# A nanobody against an RNA 2',3'-cyclic phosphodiesterase

A phenylalanine on one of the target's helices is the landmark of this site, with several nanobody side chains gathered around its ring. The target is an RNA 2',3'-cyclic phosphodiesterase from an unclassified member of the Elusimicrobiota, and the sequence used may be just one domain of it.

Target: MRLFIAVEFEESLKNKIFEIQQQLIATKSDVKWVGRDNFHITLKFIGEVSEDKLDGIISGIKKAITGHKEIKISISKIGVFPDLRNPRVIWLGADKDSAELSLLAENIEKEFSKIGLPESNKKFSSHLTLGRIRSRKGIEDLMDKIKSFETIPAGETRIRQIVLMKSILMPSGPVYSIVESFGL

Starting nanobody: QVQLQESGGGLVQPGGSLRLSCAASGRLSSNYYMSWFRQAPGKEREFVATASSSKDYTFYADSVQGRFTVSRDNAKNTVYLQMNSLKPEDTAVYYCAIQQEVTRGFYDVYWGQGTQVTVSS

In silico complex, binder last:
Amino acid sequence: MRLFIAVEFEESLKNKIFEIQQQLIATKSDVKWVGRDNFHITLKFIGEVSEDKLDGIISGIKKAITGHKEIKISISKIGVFPDLRNPRVIWLGADKDSAELSLLAENIEKEFSKIGLPESNKKFSSHLTLGRIRSRKGIEDLMDKIKSFETIPAGETRIRQIVLMKSILMPSGPVYSIVESFGL
Amino acid sequence: QVQLQESGGGLVQPGGSLRLSCAASGRLSSNYYMSWFRQAPGKEREFVATASSSKDYTFYADSVQGRFTVSRDNAKNTVYLQMNSLKPEDTAVYYCAIQQEVTRGFYDVYWGQGTQVTVSS
Repeated sequence: MRLFIAVEFEESLKNKIFEIQQQLIATKSDVKWVGRDNFHITLKFIGEVSEDKLDGIISGIKKAITGHKEIKISISKIGVFPDLRNPRVIWLGADKDSAELSLLAENIEKEFSKIGLPESNKKFSSHLTLGRIRSRKGIEDLMDKIKSFETIPAGETRIRQIVLMKSILMPSGPVYSIVESFGL
Repeated sequence: QVQLQESGGGLVQPGGSLRLSCAASGRLSSNYYMSWFRQAPGKEREFVATASSSKDYTFYADSVQGRFTVSRDNAKNTVYLQMNSLKPEDTAVYYCAIQQEVTRGFYDVYWGQGTQVTVSS
């Protein structure tokens, strides 16, 4: 089973993110858009694991969140991956990562190292995907719109849970389901 | 694969009202958003309002909040835009769009041809 750990957002922030996405949709670009209910930030990509490791993963998450409380985040940046010349993914992110969210991500890495899962050597950087660009149709208007954002109407929100997600890779793209939710 | 037909545009005086309709036909998923966008002469297309097919959820751009109301009739696969207290700044071509789920959590967008709304004395 293919797993990752994510944060989901309160409805008020989803609405603000959705409004930004609608402005990009208006460009009529050829993008596979992430649905409003699937907006998330990935804390850790776990990858392919056998089902018999699931209880250990759940226990590791419970340990990692111990002592954490609800986390404030701010969404303030828009960009593309890999770069402006060959954009493939449209994202929103924090201007500066929350110290609390970064500490939680670090604690998850520590606990998963104890159960033999690989530790990332990359610094945590939060982002959510708005869509995946399929072709260059409408790309200039899309990129102009992205560049026109000098400030994103930043929504501060409180994260009260994290989720363990299962991903099934289909020919049409990934399908997500929640395995378990964890209160902070 | 989805066809959209808009109607109800026209000429109206400032302070007046219009009701737009958009009927969807063809292959509809169980989860979709029916949305209104508009484009004034010389301006970018902008979002106006949306309604979910499956939830009691609506959302409005700030510029129309409190003046416009979106509603839906799921039996007819039709969305309505009630536009009240119209201003000259609301003059635009209004486009219906459907954002339809193609895989779980991912949406494609289909566009109508547009209907003209002119607010002028």

All structures and binding changes here come from computer prediction, with nothing measured at the bench. Numbering runs sequentially along each chain, without an antibody scheme.

That phenylalanine is target F18, and binder Y33, T50 and Y57 rest against it. The nanobody's framework covers target Q22, I25 and A26 further along the helix. CDR3 runs beside the target's strand at K32 to V34 and reaches the stretch from S172 to V175, while CDR2 approaches the loop holding target R36 and D37. Each mutant carries a single replacement in the nanobody and is compared with the best design so far.

## CDR3 and its neighbors on the target

Following T103->W, the complex with the target is predicted to be less stable. In the starting design, this small CDR3 threonine sits against S172 in a target loop. With tryptophan there is no reliable binding pose, so no new contacts can be read. A plausible inference is that the indole is too bulky for this spot.

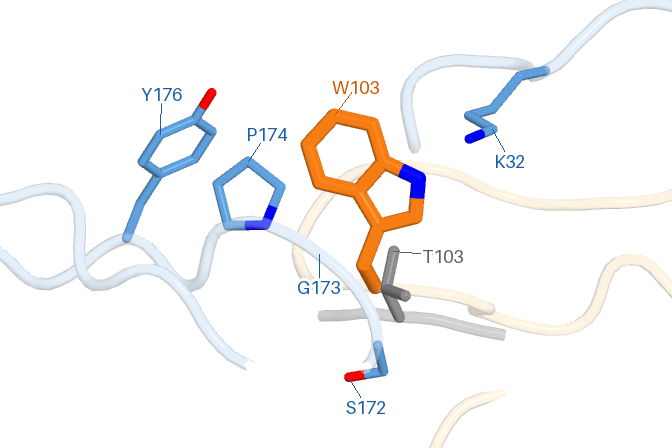
T103->W near target K32, S172, G173, P174 and Y176, with the old side chain in gray, the new one in orange and target residues in blue. Only one of the repeated predictions is pictured each time, with dashes for its possible hydrogen bonds; some don't hold up in repeat predictions, and the text doesn't count them.

T103->Y is strongly unfavorable for predicted binding. Once again the threonine's contact with target S172 gives way to a complex that cannot be placed with confidence. Tyrosine keeps a hydroxyl, but holds it much further from the backbone. Both aromatics fare badly, which suggests a need for something compact, although size alone doesn't explain why the smaller ring does worse. T103 stays.

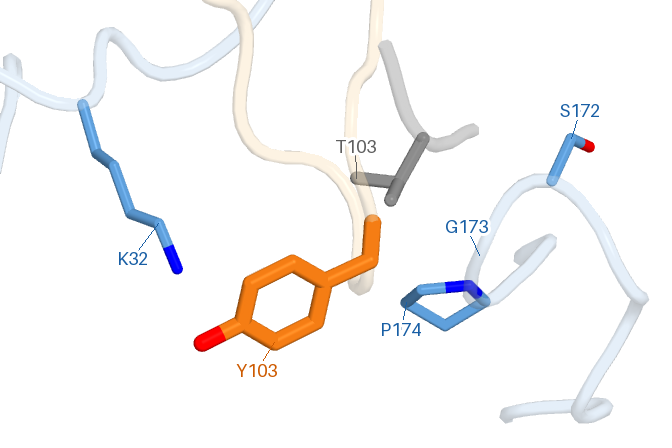
T103->Y beside target K32, S172, G173 and P174.

With V109->H, the modelled complex stays about as stable as before. The valine, late in CDR3, makes a hydrophobic contact with I25 on the target helix, whereas histidine only grazes target S29 and W33. The rest of the loop adjusts: binder R104 moves from target V175 to P174, binder F106 trades P174 for W33 and R132, and binder T103 leaves S172. These exchanges may roughly cancel. With no clear gain, valine is kept.

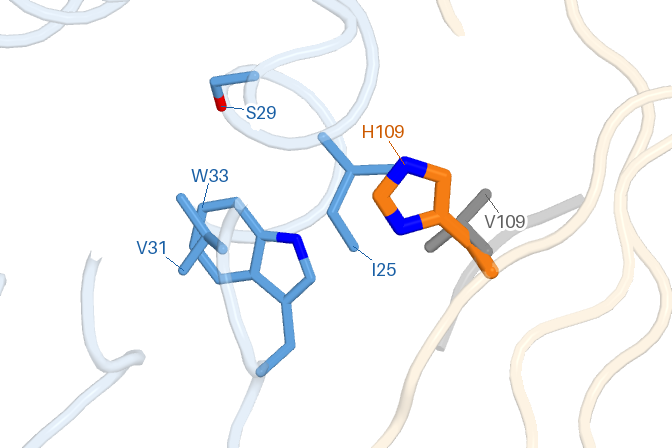
V109->H among target I25, S29, V31 and W33.

The predicted verdict on V109->W is a large loss. Valine fits against target I25, but the tryptophan mutant has no dependable pose. Being hydrophobic is evidently not enough here, and the double ring probably needs more room than the interface offers.

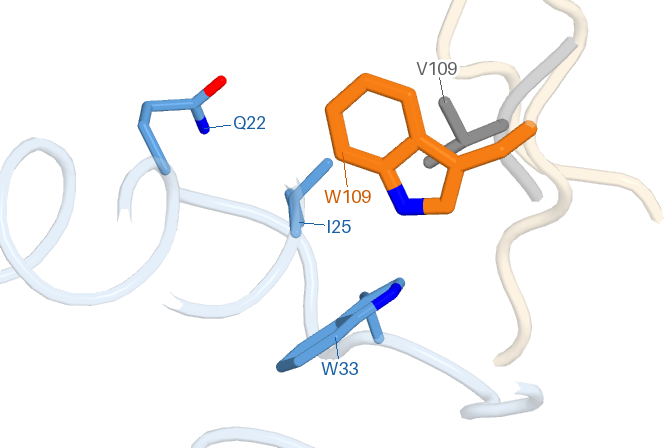
V109->W laid onto the earlier design's pose, near target Q22, I25 and W33.

After G105->D, the complex is expected to be far less stable. This CDR3 glycine forms a backbone-to-backbone hydrogen bond with target G35, and with aspartate the nanobody no longer settles into a convincing position. Glycine allows very close approaches and backbone angles that other residues find costly. Adding a side chain could spoil either, and this one also brings a charge that needs water or a partner.

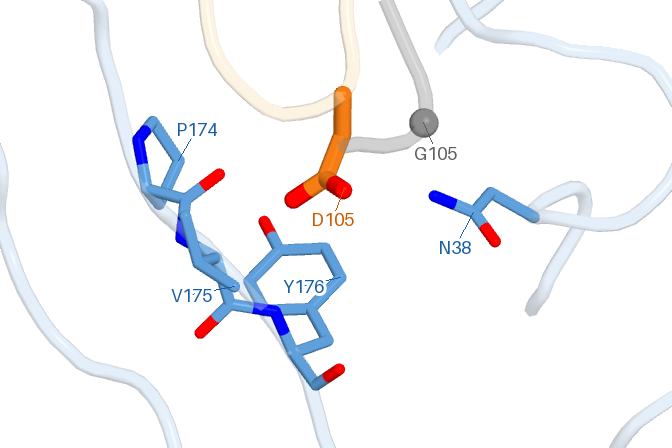
G105->D superimposed on the earlier design's pose, with target N38, P174, V175 and Y176.

V109->F is highly unfavorable for modelled binding. As with tryptophan, the valine's contact with target I25 is replaced by an uncertain pose. Taken together, the mutants at this position suggest that the smaller, polar ring of histidine can be accommodated, while large hydrophobic rings cannot. The starting nanobody remains the best design so far.

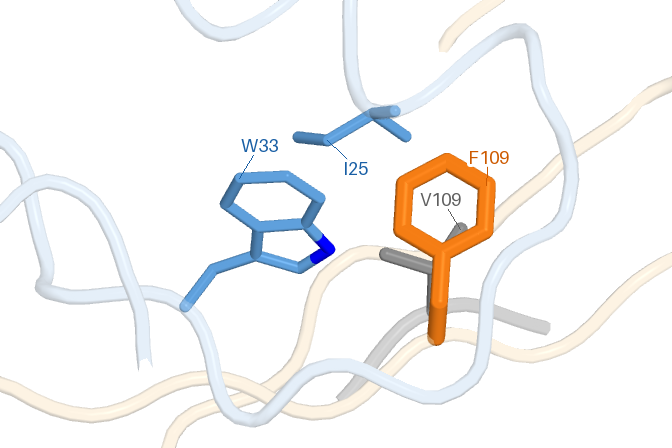
V109->F next to target I25 and W33.

## CDR2 and the loop around target D37

Owing to S52->R, the predicted complex strengthens greatly. The CDR2 serine has no consistent contact with the target, while arginine reaches across to form a salt bridge with target D37. Binder K55 already pairs with that aspartate, but a carboxylate on a loop can accept more than one partner. The likely benefit is that a long, positive side chain puts an idle position to work without displacing an existing contact. This mutant becomes the best design so far, and R52 is carried forward.

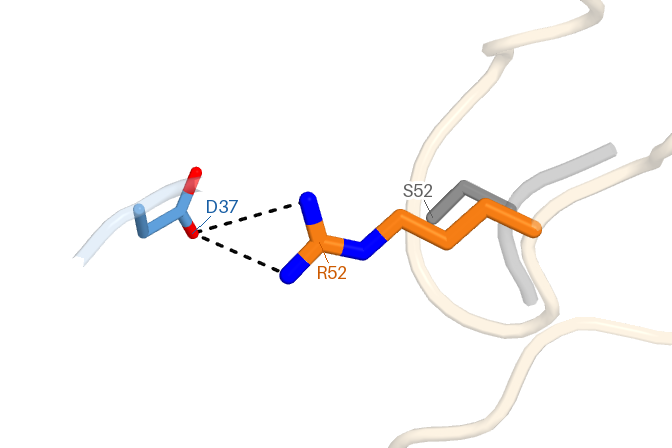
S52->R with target D37.

## CDR3 along the target's strands

For Y107->F, the computed verdict is a loss. The CDR3 tyrosine lies against target G35, and its backbone hydrogen-bonds to the backbone of target W33. The mutant binds in a different pose, with phenylalanine against target F45 and a backbone hydrogen bond to target R132. Only a hydroxyl has been removed, and the original hydrogen bond doesn't use it, so the contacts don't explain the shift.

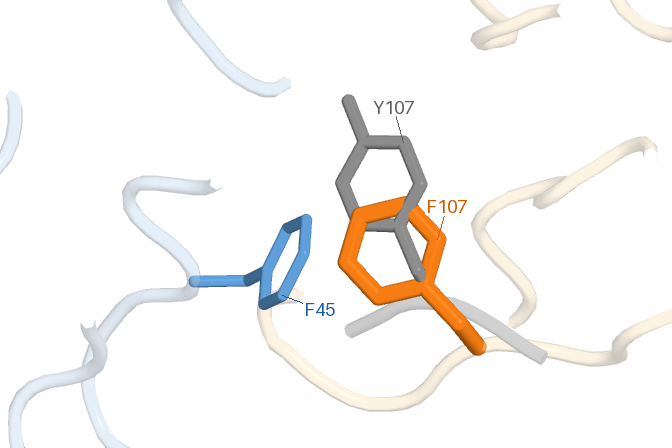
Y107->F near target F45, with the old binder laid onto the new pose.

Following Y107->P, the modelled complex is much less stable. No trustworthy pose remains to replace the tyrosine's contacts with target W33 and G35. Proline has no backbone NH to donate and restricts the chain's shape, so it is generally a poor fit for strand-like pairing. It also removes the aromatic ring. Either could contribute, though the phenylalanine mutant shows that keeping a ring and a normal backbone is not sufficient. Y107 is retained.

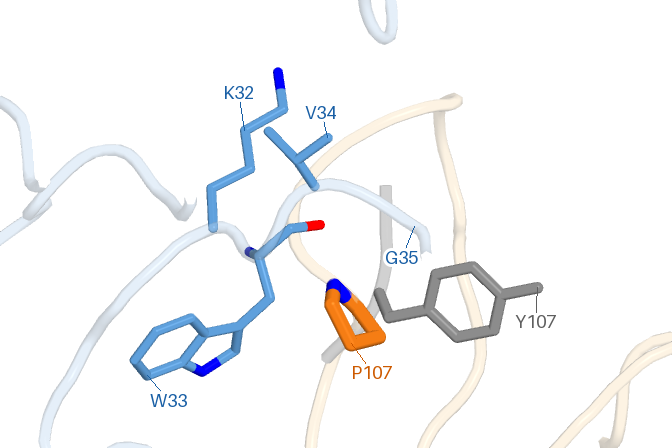
Y107->P placed on the earlier design's pose, alongside target K32, W33, V34 and G35.

G105->S is very unfavorable for predicted binding. Glycine's backbone pairs with target G35, whereas the serine mutant cannot be positioned reliably. Serine is small and neutral, so charge cannot be the whole story behind the aspartate result. The simplest reading of both is that this position has little tolerance for a side chain, because of either crowding or backbone geometry.

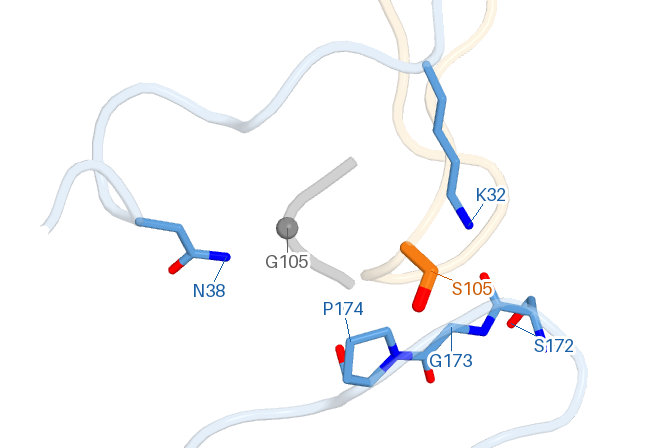
G105->S overlaid on the earlier design's pose, near target K32, N38, S172, G173 and P174.

As a result of R104->Y, the complex is predicted to strengthen. The CDR3 arginine rests on target V175 without making a salt bridge. Tyrosine keeps that contact, extends onto target Y176 and hydrogen-bonds to the backbone of Y176. A flat ring with a polar tip seems well suited to a strand offering both nonpolar side chains and an available backbone group. Aromatics are unfavorable just next door at 103, so the preference is very local. Y104 joins R52 in the best design so far.

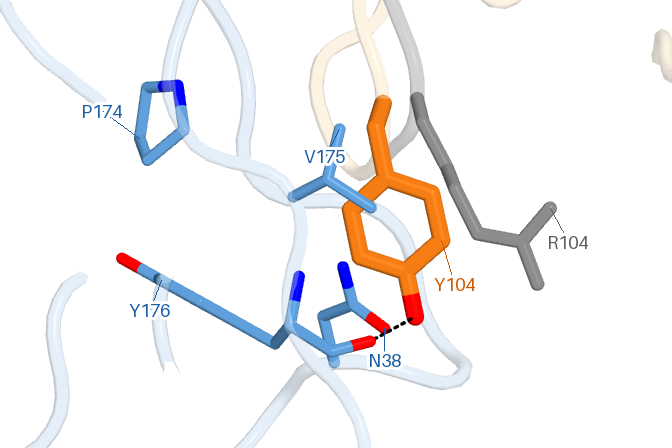
R104->Y with target N38, P174, V175 and Y176.

## The helix bearing target F18 and Q22

The modelled verdict on Y57->F is a gain. In the best design so far, this CDR2 tyrosine hydrogen-bonds to target N15 and R36 and lies against R36. Phenylalanine gives up the hydrogen bonds, stays against R36 and packs onto target F18. Elsewhere, binder Y104 picks up target P174. Surface hydrogen bonds compete with water and often contribute little, so ring-to-ring packing may well be worth more here. F57 is carried forward with R52 and Y104.

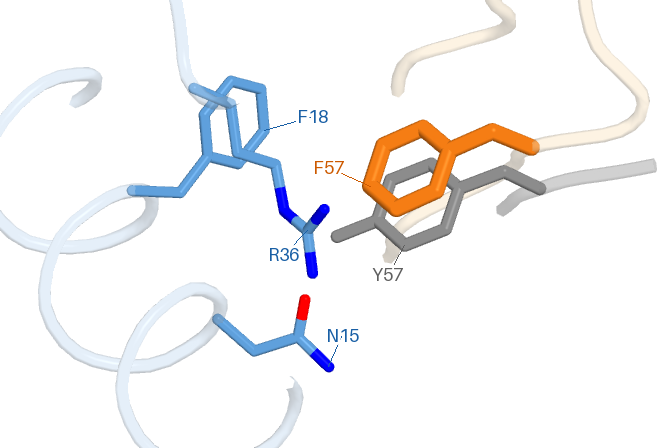
Y57->F among target N15, F18 and R36.

With Q99->F, the complex is expected to be less stable. The glutamine, near the start of CDR3, hydrogen-bonds to target Q22. Phenylalanine instead touches target F18, I25 and W33, while binder F37 in the framework loses its contact with I25. The new hydrophobic packing looks attractive, but it apparently fails to make up for the missing polar partner and the disturbed framework contact.

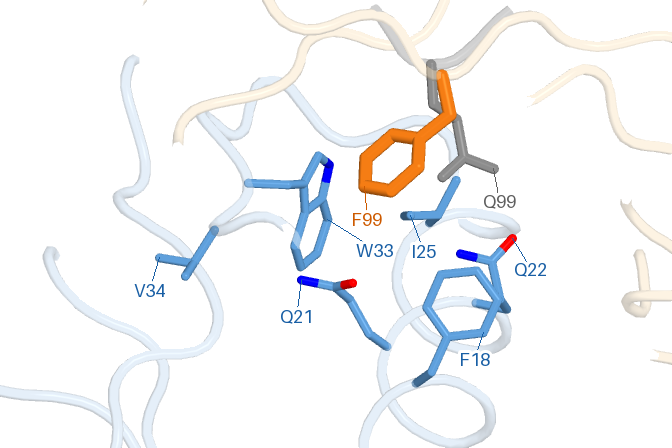
Q99->F surrounded by target F18, Q21, Q22, I25, W33 and V34.

Q99->G is unfavorable for computed binding. Glycine makes no lasting contact with the target, so the hydrogen bond to target Q22 disappears. Binder G105 gains a backbone hydrogen bond to target N38, but binder Y104 slips off P174. A large replacement and a tiny one both lose the Q22 interaction and both do worse, which suggests that the glutamine's amide matters. Q99 stays.

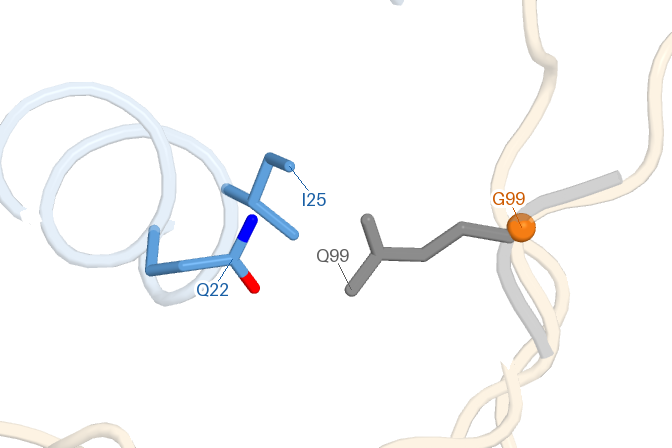
Q99->G near target Q22 and I25.

## CDR3 over target K32 and V34

After F106->G, the predicted complex holds together about as well as before. The phenylalanine covers target K32 and V34, while glycine only brushes K32 and W33. Binder Y104 gains a hydrogen bond to target N38, and binder F57 loses touch with target F18. Removing a whole ring at so little cost suggests that its packing contributes little, or that the loop compensates. The replacement is not adopted.

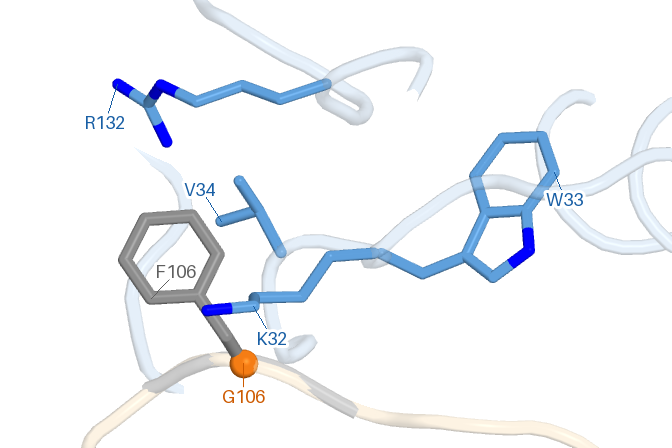
F106->G beside target K32, W33, V34 and R132.

The predicted verdict on F106->M is neutral. Flexible methionine keeps the phenylalanine's contacts with target K32 and V34 and also reaches W33 and R132. Binder Y104 again hydrogen-bonds to target N38. Since neither broader contact nor the absence of a side chain changes much, this position seems permissive. F106 is kept.

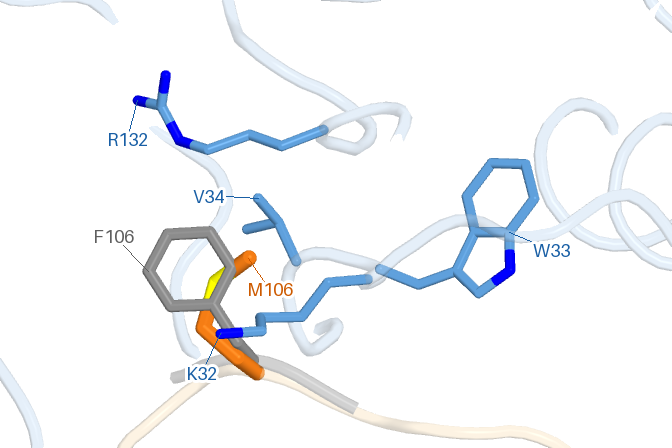
F106->M against target K32, W33, V34 and R132.

## What the whole interface asks of a binder

The best design overall combines S52->R, R104->Y and Y57->F. Its interface is modelled with confidence, and it is predicted to bind far better than the starting nanobody.

Final nanobody: QVQLQESGGGLVQPGGSLRLSCAASGRLSSNYYMSWFRQAPGKEREFVATARSSKDFTFYADSVQGRFTVSRDNAKNTVYLQMNSLKPEDTAVYYCAIQQEVTYGFYDVYWGQGTQVTVSS

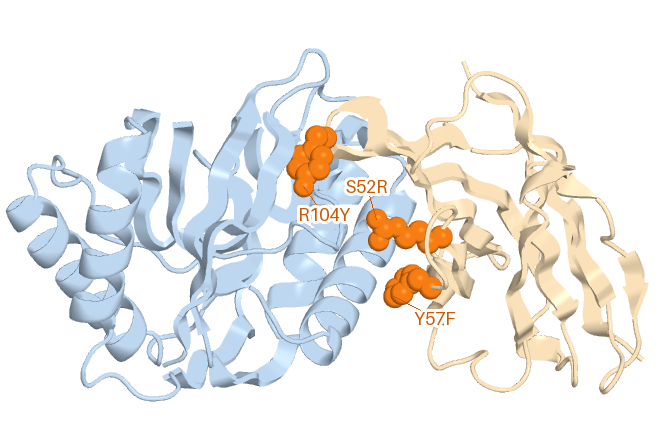
The whole final complex, with the target in pale blue, the binder in pale orange and the side chains that differ from the start as orange spheres.

In CDR2, the predictions favor a long, positive side chain at 52 to join K55 at target D37, the largest gain seen. They also favor phenylalanine over tyrosine at 57, against target F18 and R36. In CDR3, they favor tyrosine at 104 over target P174 to Y176, and glutamine at 99 as a partner for target Q22. Binder G105 and Y107 are best left to pair with the backbone of target G35 and W33, while 106 accepts quite different side chains.

The framework's cover of target Q22, I25 and A26 persists in the final model, as do the salt bridges from binder E44 to target K145 and binder D108 to target R134, though none of these binder positions is varied.

The predictions argue against large aromatics at 103 and 109, even a small side chain at 105, phenylalanine or proline at 107, and loss of the amide at 99. Overall, they favor keeping the close fit of CDR3 and adding contacts where the target offers a specific partner, such as the charge of D37, the ring of F18 or the backbone of Y176.